The surface this binder covers, on a secreted protein from Streptomyces, is a short, mostly hydrophobic helical patch flanked by loops with polar and charged side chains. The binder is a 94-residue helical minibinder.

Target sequence: MKNRDEVETVIKELREALARAGIILPSLGLDPVSYAHRTMPPLVELGRCNMDTARRLAKALGER

Starting binder: SKSEEDLTEEELEEIEKLIKRIEKALDKLIDKLVKLHAKAGKPTKEFKALLKAEARTLVKNIRSSLKSVGIEESDKELVIEASKERIINFAAQQ

Predicted starting complex, target first:
Amino acid sequence: MKNRDEVETVIKELREALARAGIILPSLGLDPVSYAHRTMPPLVELGRCNMDTARRLAKALGER
Amino acid sequence: SKSEEDLTEEELEEIEKLIKRIEKALDKLIDKLVKLHAKAGKPTKEFKALLKAEARTLVKNIRSSLKSVGIEESDKELVIEASKERIINFAAQQ
Repeated sequence: MKNRDEVETVIKELREALARAGIILPSLGLDPVSYAHRTMPPLVELGRCNMDTARRLAKALGER
Repeated sequence: SKSEEDLTEEELEEIEKLIKRIEKALDKLIDKLVKLHAKAGKPTKEFKALLKAEARTLVKNIRSSLKSVGIEESDKELVIEASKERIINFAAQQ
């Protein structure tokens, strides 16, 4: 059984947390095939980002 | 599971038919989003190019996933709807 509302909520929470750190992952979203597939767990696609974005993300995580 | 085997010609044809449906739906969506962008007084050339590039990447990944894990006929419309949501969310970040 899939919880599609839960994965959408998790994506929203992640996007908001990243935004608070000044980080935009523009391709962040659900993975359409896993979302639609009957037996796969729903996956979150983080997408590709440029080096500056990746560096900002590493710095934000490392300051914890 | 059929996701673990090499695909037949018929299975590959079914995948490409779904891909064509997704591409058509995304092209229509992108045209709509570009028109809305223009109505907001924003430049559209780079916006359209970004949406088309993102759609191309998304379709490439979907094709690979379908070849790997397949999809049931009854779930194909949900793949299309989820693909549109990905482009809508991407556009909102531009």

Binder helices 2 and 3 lie over target P32, V33, Y35 and A36, while the loop between them meets target H37 and R38. All structures and effects on binding here are a prediction model's estimates, presumably sensible but not measured. Each variant is made from the template, meaning the best design so far. Residues belong to the binder unless labelled as the target's.

The first variant combines L to E at position 58, L to I at 78, V to K at 79 and Q to E at 94, and ranks far lower than the start. It has no reliable pose. L58 and V79 normally rest on target P32 and A36 respectively, so putting charges against that nonpolar patch is a plausible cause.

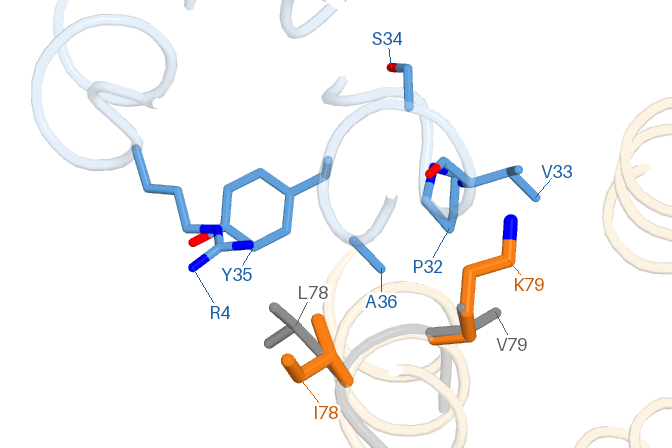
L to I at 78 and V to K at 79, overlaid on the earlier pose, with old side chains gray, new ones orange and target residues, including Y35 and A36, blue. Dashes in these pictures mark polar contacts in a single prediction; the text follows the consensus of the predictions, so the two can differ.

L to F at position 58 with R to K at 86 is predicted to weaken binding greatly. R86, on helix 3, hydrogen bonds to the backbone of target S27 and L30. Lysine keeps the charge but lacks arginine's broad, flat set of hydrogen bond donors. With no dependable pose, that loss cannot be separated from the added bulk at 58.

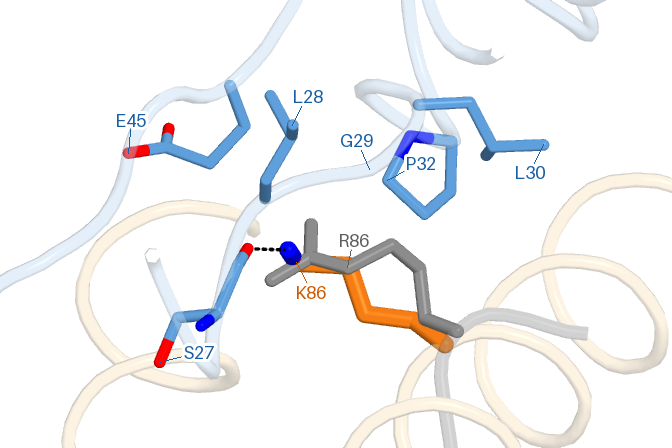
R to K at 86, near target S27, L30 and E45.

With K to A at position 32 and N to K at 61, predicted affinity rises, and this becomes the template. Neither original residue has a steady partner on the target, but the new K61 on helix 2 forms a salt bridge with target E45. That charge pair is the likelier contributor, since position 32, on helix 1, still makes no steady contact.

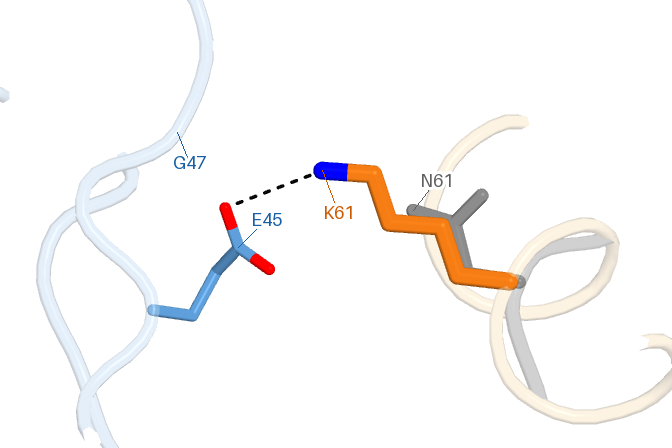
N to K at 61, with target E45 and G47.

The calculation strongly disfavors L to Y at position 78 with F to S at 90. In the template, L78 sits against target R4, Y35 and A36, and F90 covers target P26. The variant cannot be placed reliably, perhaps because tyrosine crowds one contact of helix 3 while serine strips nonpolar surface from another.

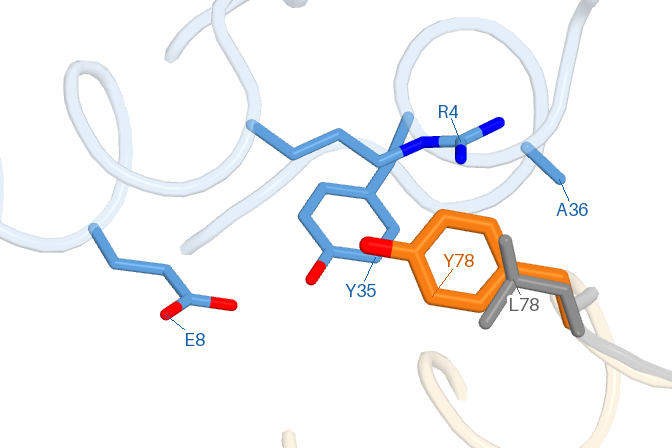
L to Y at 78, overlaid on the earlier pose near target R4, Y35 and A36.

D to N at position 75 plus L to R at 78 ranks far lower. Neutralizing D75 removes its salt bridge to target R38. R78 gains a hydrogen bond to the backbone of target Y35, but also brings a positive charge near target R38, so an attraction seems to give way to a repulsion.

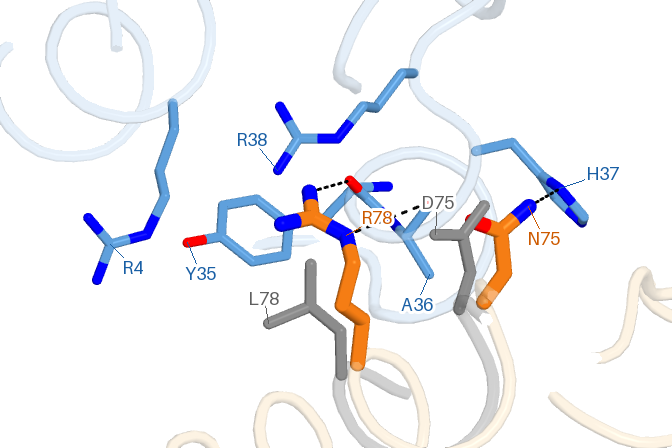
L to R at 78 and D to N at 75, with target Y35, A36 and R38.

Predicted affinity falls steeply for L to R at position 66 with R to Q at 86, and no trustworthy pose emerges. The first mutation puts a charge where leucine covers target V33. The second shortens the side chain that reaches the target's backbone. Either could be costly.

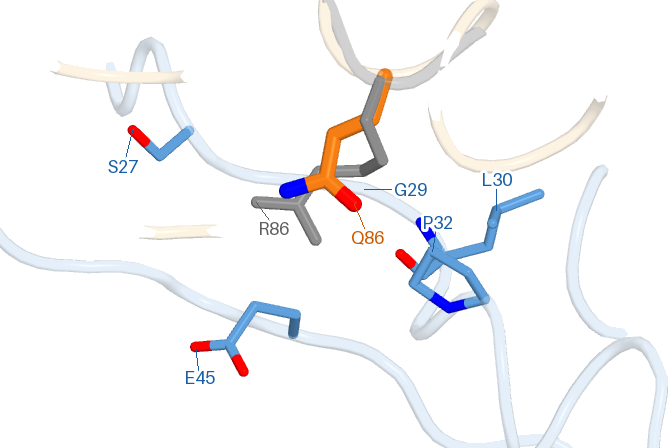
R to Q at 86, overlaid on the earlier pose near target S27, L30 and E45.

Together, V to I at position 69, V to A at 79, S to A at 83 and R to Q at 86 are heavily disfavored by the calculation. Q86 keeps the hydrogen bond to target L30 but loses target S27, P32 and E45, and A79 only grazes target A36. New contacts from I69 to target V33 and from A83 to target P32 apparently cannot compensate.

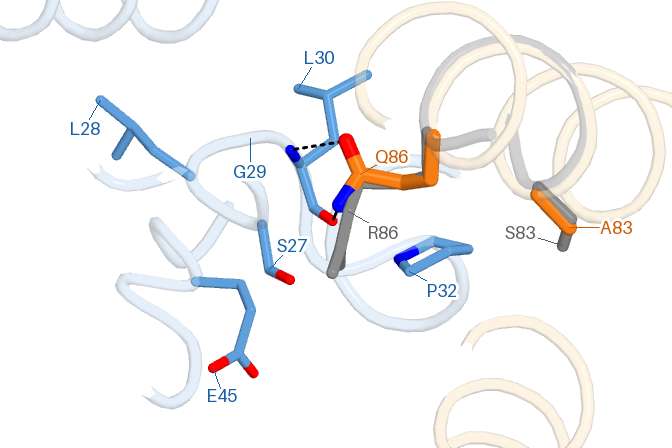
R to Q at 86 and S to A at 83, with target S27, L30 and P32.

D to P at position 75 with L to F at 78 ranks far below the template. Proline cannot keep the salt bridge to target R38, and phenylalanine may be too large for leucine's place beside target Y35. The pose is too uncertain to check either idea.

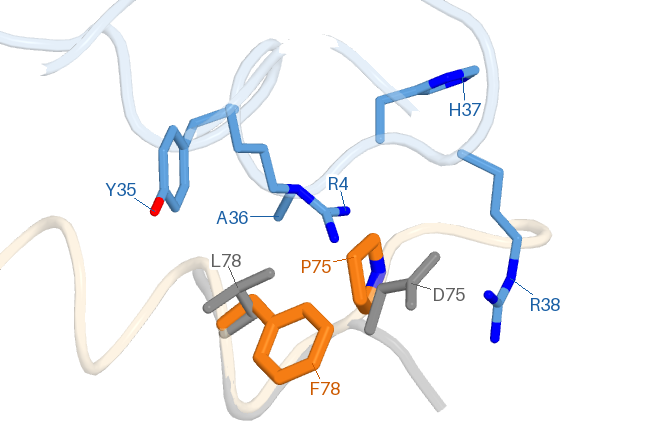
L to F at 78 and D to P at 75, overlaid on the earlier pose near target Y35 and R38.

L to I at position 58 with S to V at 74 is predicted to strengthen binding, and both carry forward. V74 gives up serine's hydrogen bond to target R38 and settles against target A36 and H37, which I71 releases. Next door, E73 gains contact with target H37, plus a backbone hydrogen bond and a salt bridge to target R38. Since I58 loses its hold on target P32, the rearranged loop looks like the source of the gain.

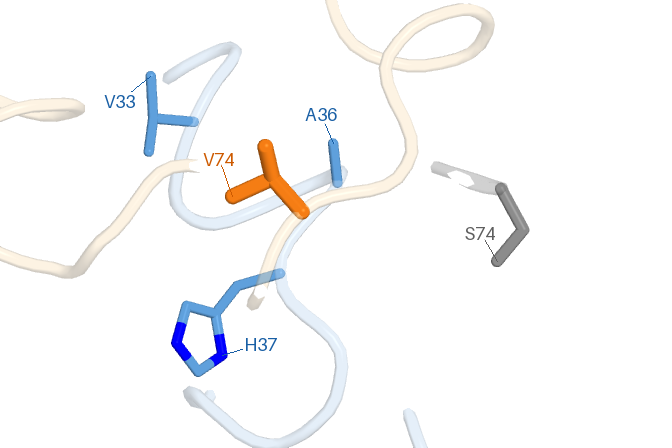
S to V at 74, with the old binder overlaid on the new pose near target A36 and H37.

The variant with L to K at position 36 and V to F at 79 ranks lower. Position 36 has no steady contact either way. F79 spreads from target A36 onto target P32 and V33, but I62 loses target V33, suggesting that the ring competes with its neighbors for the same surface.

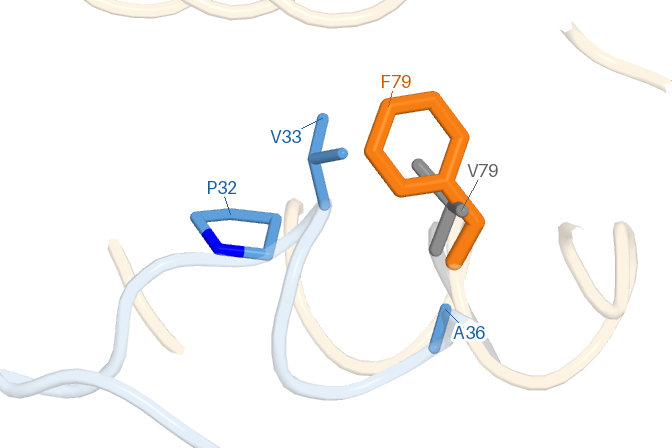
V to F at 79, with target P32, V33 and A36.

E to G at position 73 with L to E at 78 lowers predicted affinity. Glycine keeps the backbone hydrogen bond to target R38 but loses the salt bridge and the contact with target H37. E78 no longer touches target R4, despite their opposite charges. V69 and V74 also shed contacts, so the packing appears looser overall.

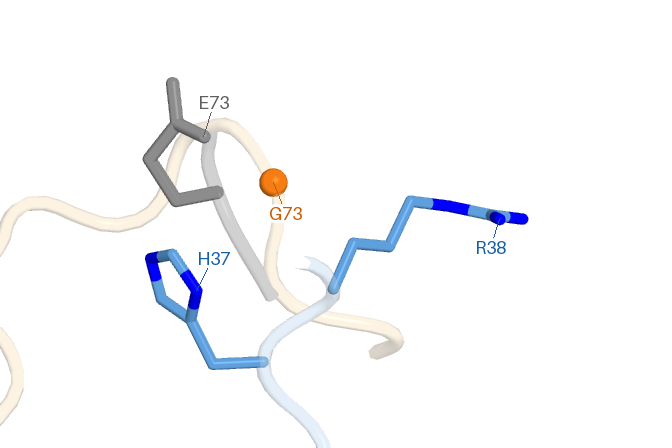
E to G at 73, with target H37 and R38.

For S to N at position 83 and Q to K at 93, the prediction is much weaker binding. Q93 lies on target I24 and P26. Lysine keeps only the proline contact and comes close to target R15, where repulsion is likely. N83 also presses a polar group against target P32, which may add to the cost.

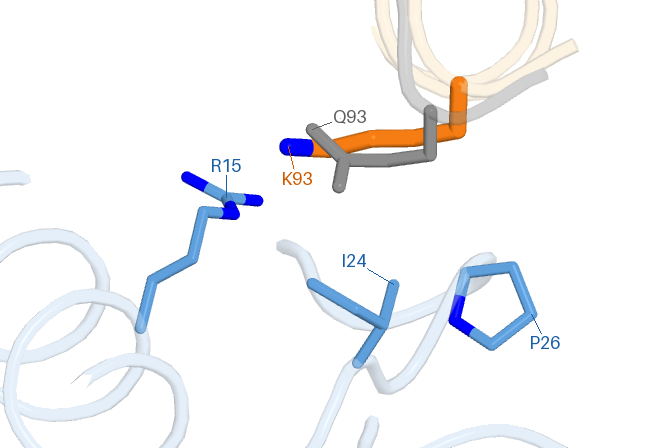
Q to K at 93, with target R15, I24 and P26.

E to Y at position 54 with V to Y at 69 ranks much lower. On helix 2, Y54 loses glutamate's hydrogen bond to target S27, while Y69 keeps target M40 but loses target H37. Both larger side chains end up engaging less of the target.

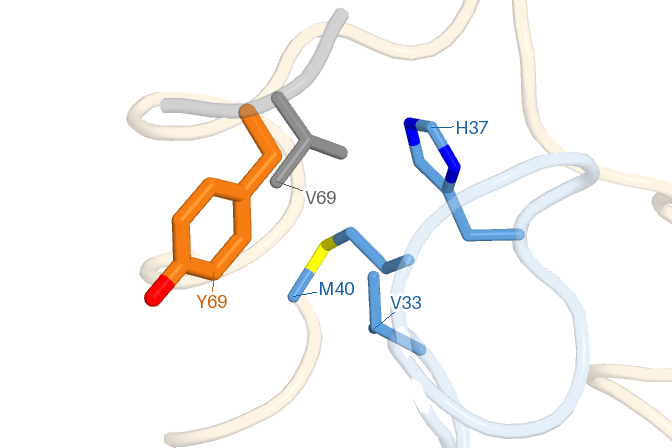
V to Y at 69, with target V33, H37 and M40.

E to H at position 73 and Q to I at 93 leave predicted affinity about unchanged. H73 loses the salt bridge but retains the contact with target H37 and the backbone bond to target R38, hinting that the charge is dispensable. I93 covers target I24 and P26, as glutamine does.

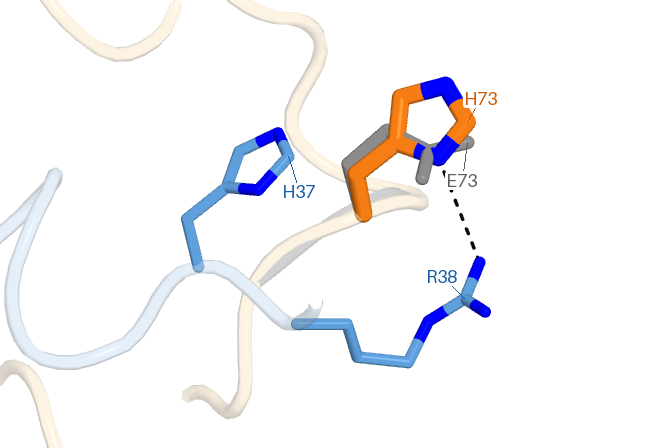
E to H at 73, with target H37 and R38.

S to A at position 65 with E to T at 73 ranks about level with the template, which stays as it is. Alanine meets target V33 just as serine does. T73 trades the salt bridge for a hydrogen bond to target H37 and preserves the backbone pairing with target R38.

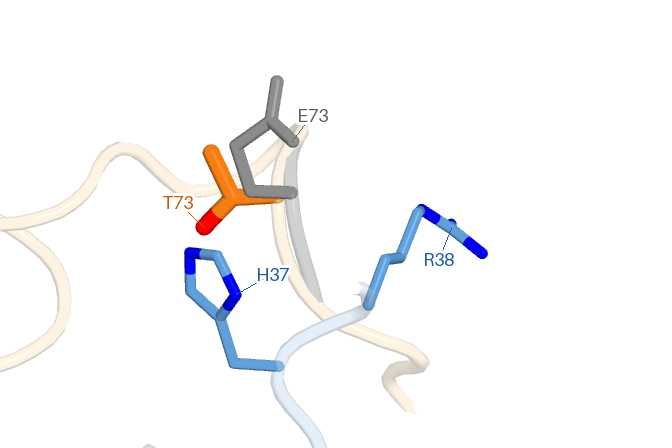
E to T at 73, with target H37 and R38.

Predicted affinity falls sharply with E to Q at position 54, K to Y at 61, S to V at 65 and V to I at 79. Q54 still bonds to target S27, but Y61 exchanges the salt bridge with target E45 for a hydrogen bond to target D31. V65 and I79 both add bulk at target V33. The lost charge pair, crowding or both could be responsible.

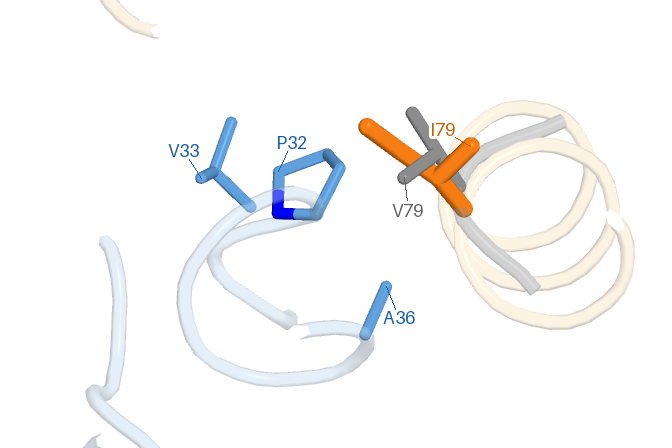
V to I at 79, with target P32, V33 and A36.

V to S at position 69 with V to Y at 79 is strongly disfavored by the calculation, which finds no convincing pose. Serine offers target H37 and M40 less nonpolar surface, and tyrosine probably overfills the space at target A36.

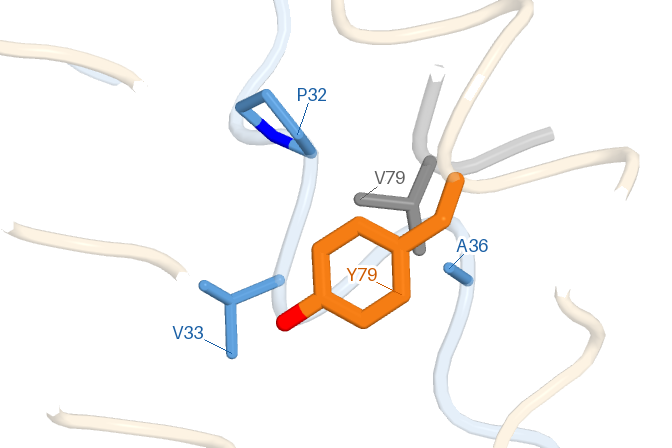
V to Y at 79, with target P32, V33 and A36.

Combining L to F at position 18, D to E at 27, I to P at 71 and D to Y at 75 ranks higher and gives a new template. Y75 keeps the backbone hydrogen bond to target A36 and now both lies against target R38 and hydrogen bonds to it, a natural pairing for an aromatic ring and arginine. E73 loses its salt bridge, but E72 gains a backbone hydrogen bond to target R38 and L78 regains target Y35. The other three mutations make no steady contact, though P71 may stiffen the loop, so tyrosine cannot take sole credit.

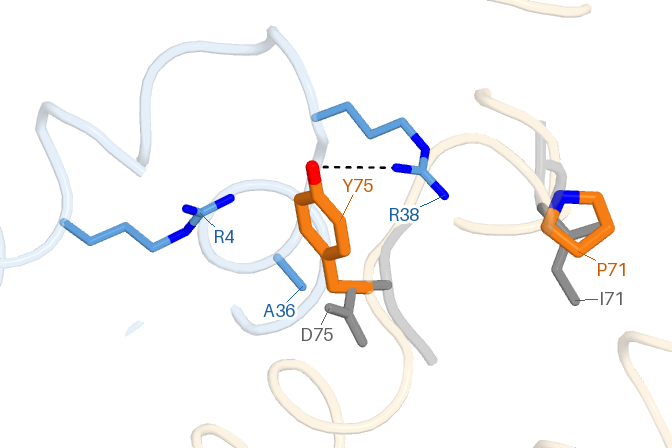
D to Y at 75 and I to P at 71, with target R4, A36 and R38.

E to H at position 72 with N to Q at 89 is predicted to weaken binding. H72 retains the backbone bond to target R38, and position 89 only brushes target R15 and P26 in either form. The contacts do not explain this drop.

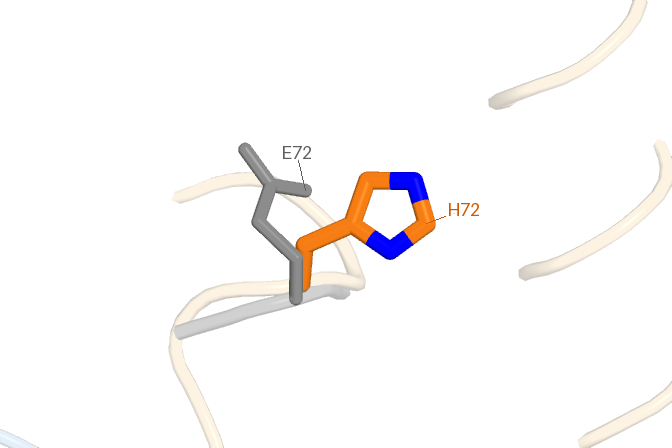
E to H at 72, with no target residue near enough to show.

The best design overall ranks far higher than the start and carries F18, E27, A32, I58, K61, P71, V74 and Y75.

Final binder: SKSEEDLTEEELEEIEKFIKRIEKALEKLIDALVKLHAKAGKPTKEFKALLKAEARTIVKKIRSSLKSVGPEEVYKELVIEASKERIINFAAQQ

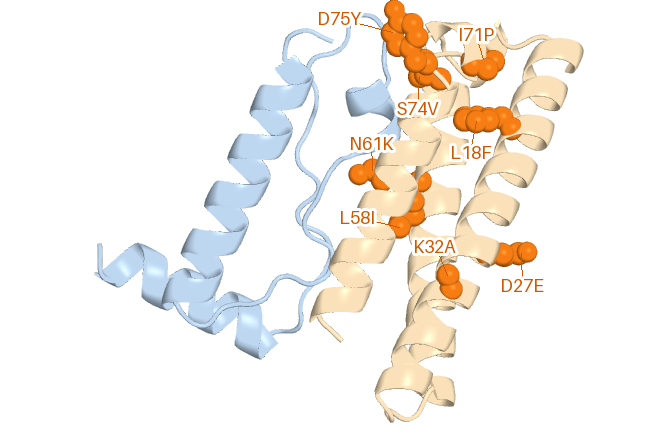
The final complex, target pale blue and binder pale orange, with side chains that differ from the start as orange spheres.

So what does this target want? The mutations come in groups, so single-position preferences are inferences. Over target P32, V33, Y35 and A36, the predictions favor small to medium aliphatic side chains: I62, L66, V74, L78, V79 and A82. Around these they favor K61 paired with target E45, R86 bonding to the target's backbone, and a loop that meets target A36 to R38 through backbone hydrogen bonds, with Y75 against the arginine. Position 73 tolerates several residues that keep touching target H37, and position 93 accepts glutamine or isoleucine.

The predictions argue against charges on the hydrophobic patch, positive side chains near target R15 or R38, and aromatic rings at 69, 78 or 79. Every variant that replaces L78, V79 or R86 ranks lower, so those are the first residues to preserve.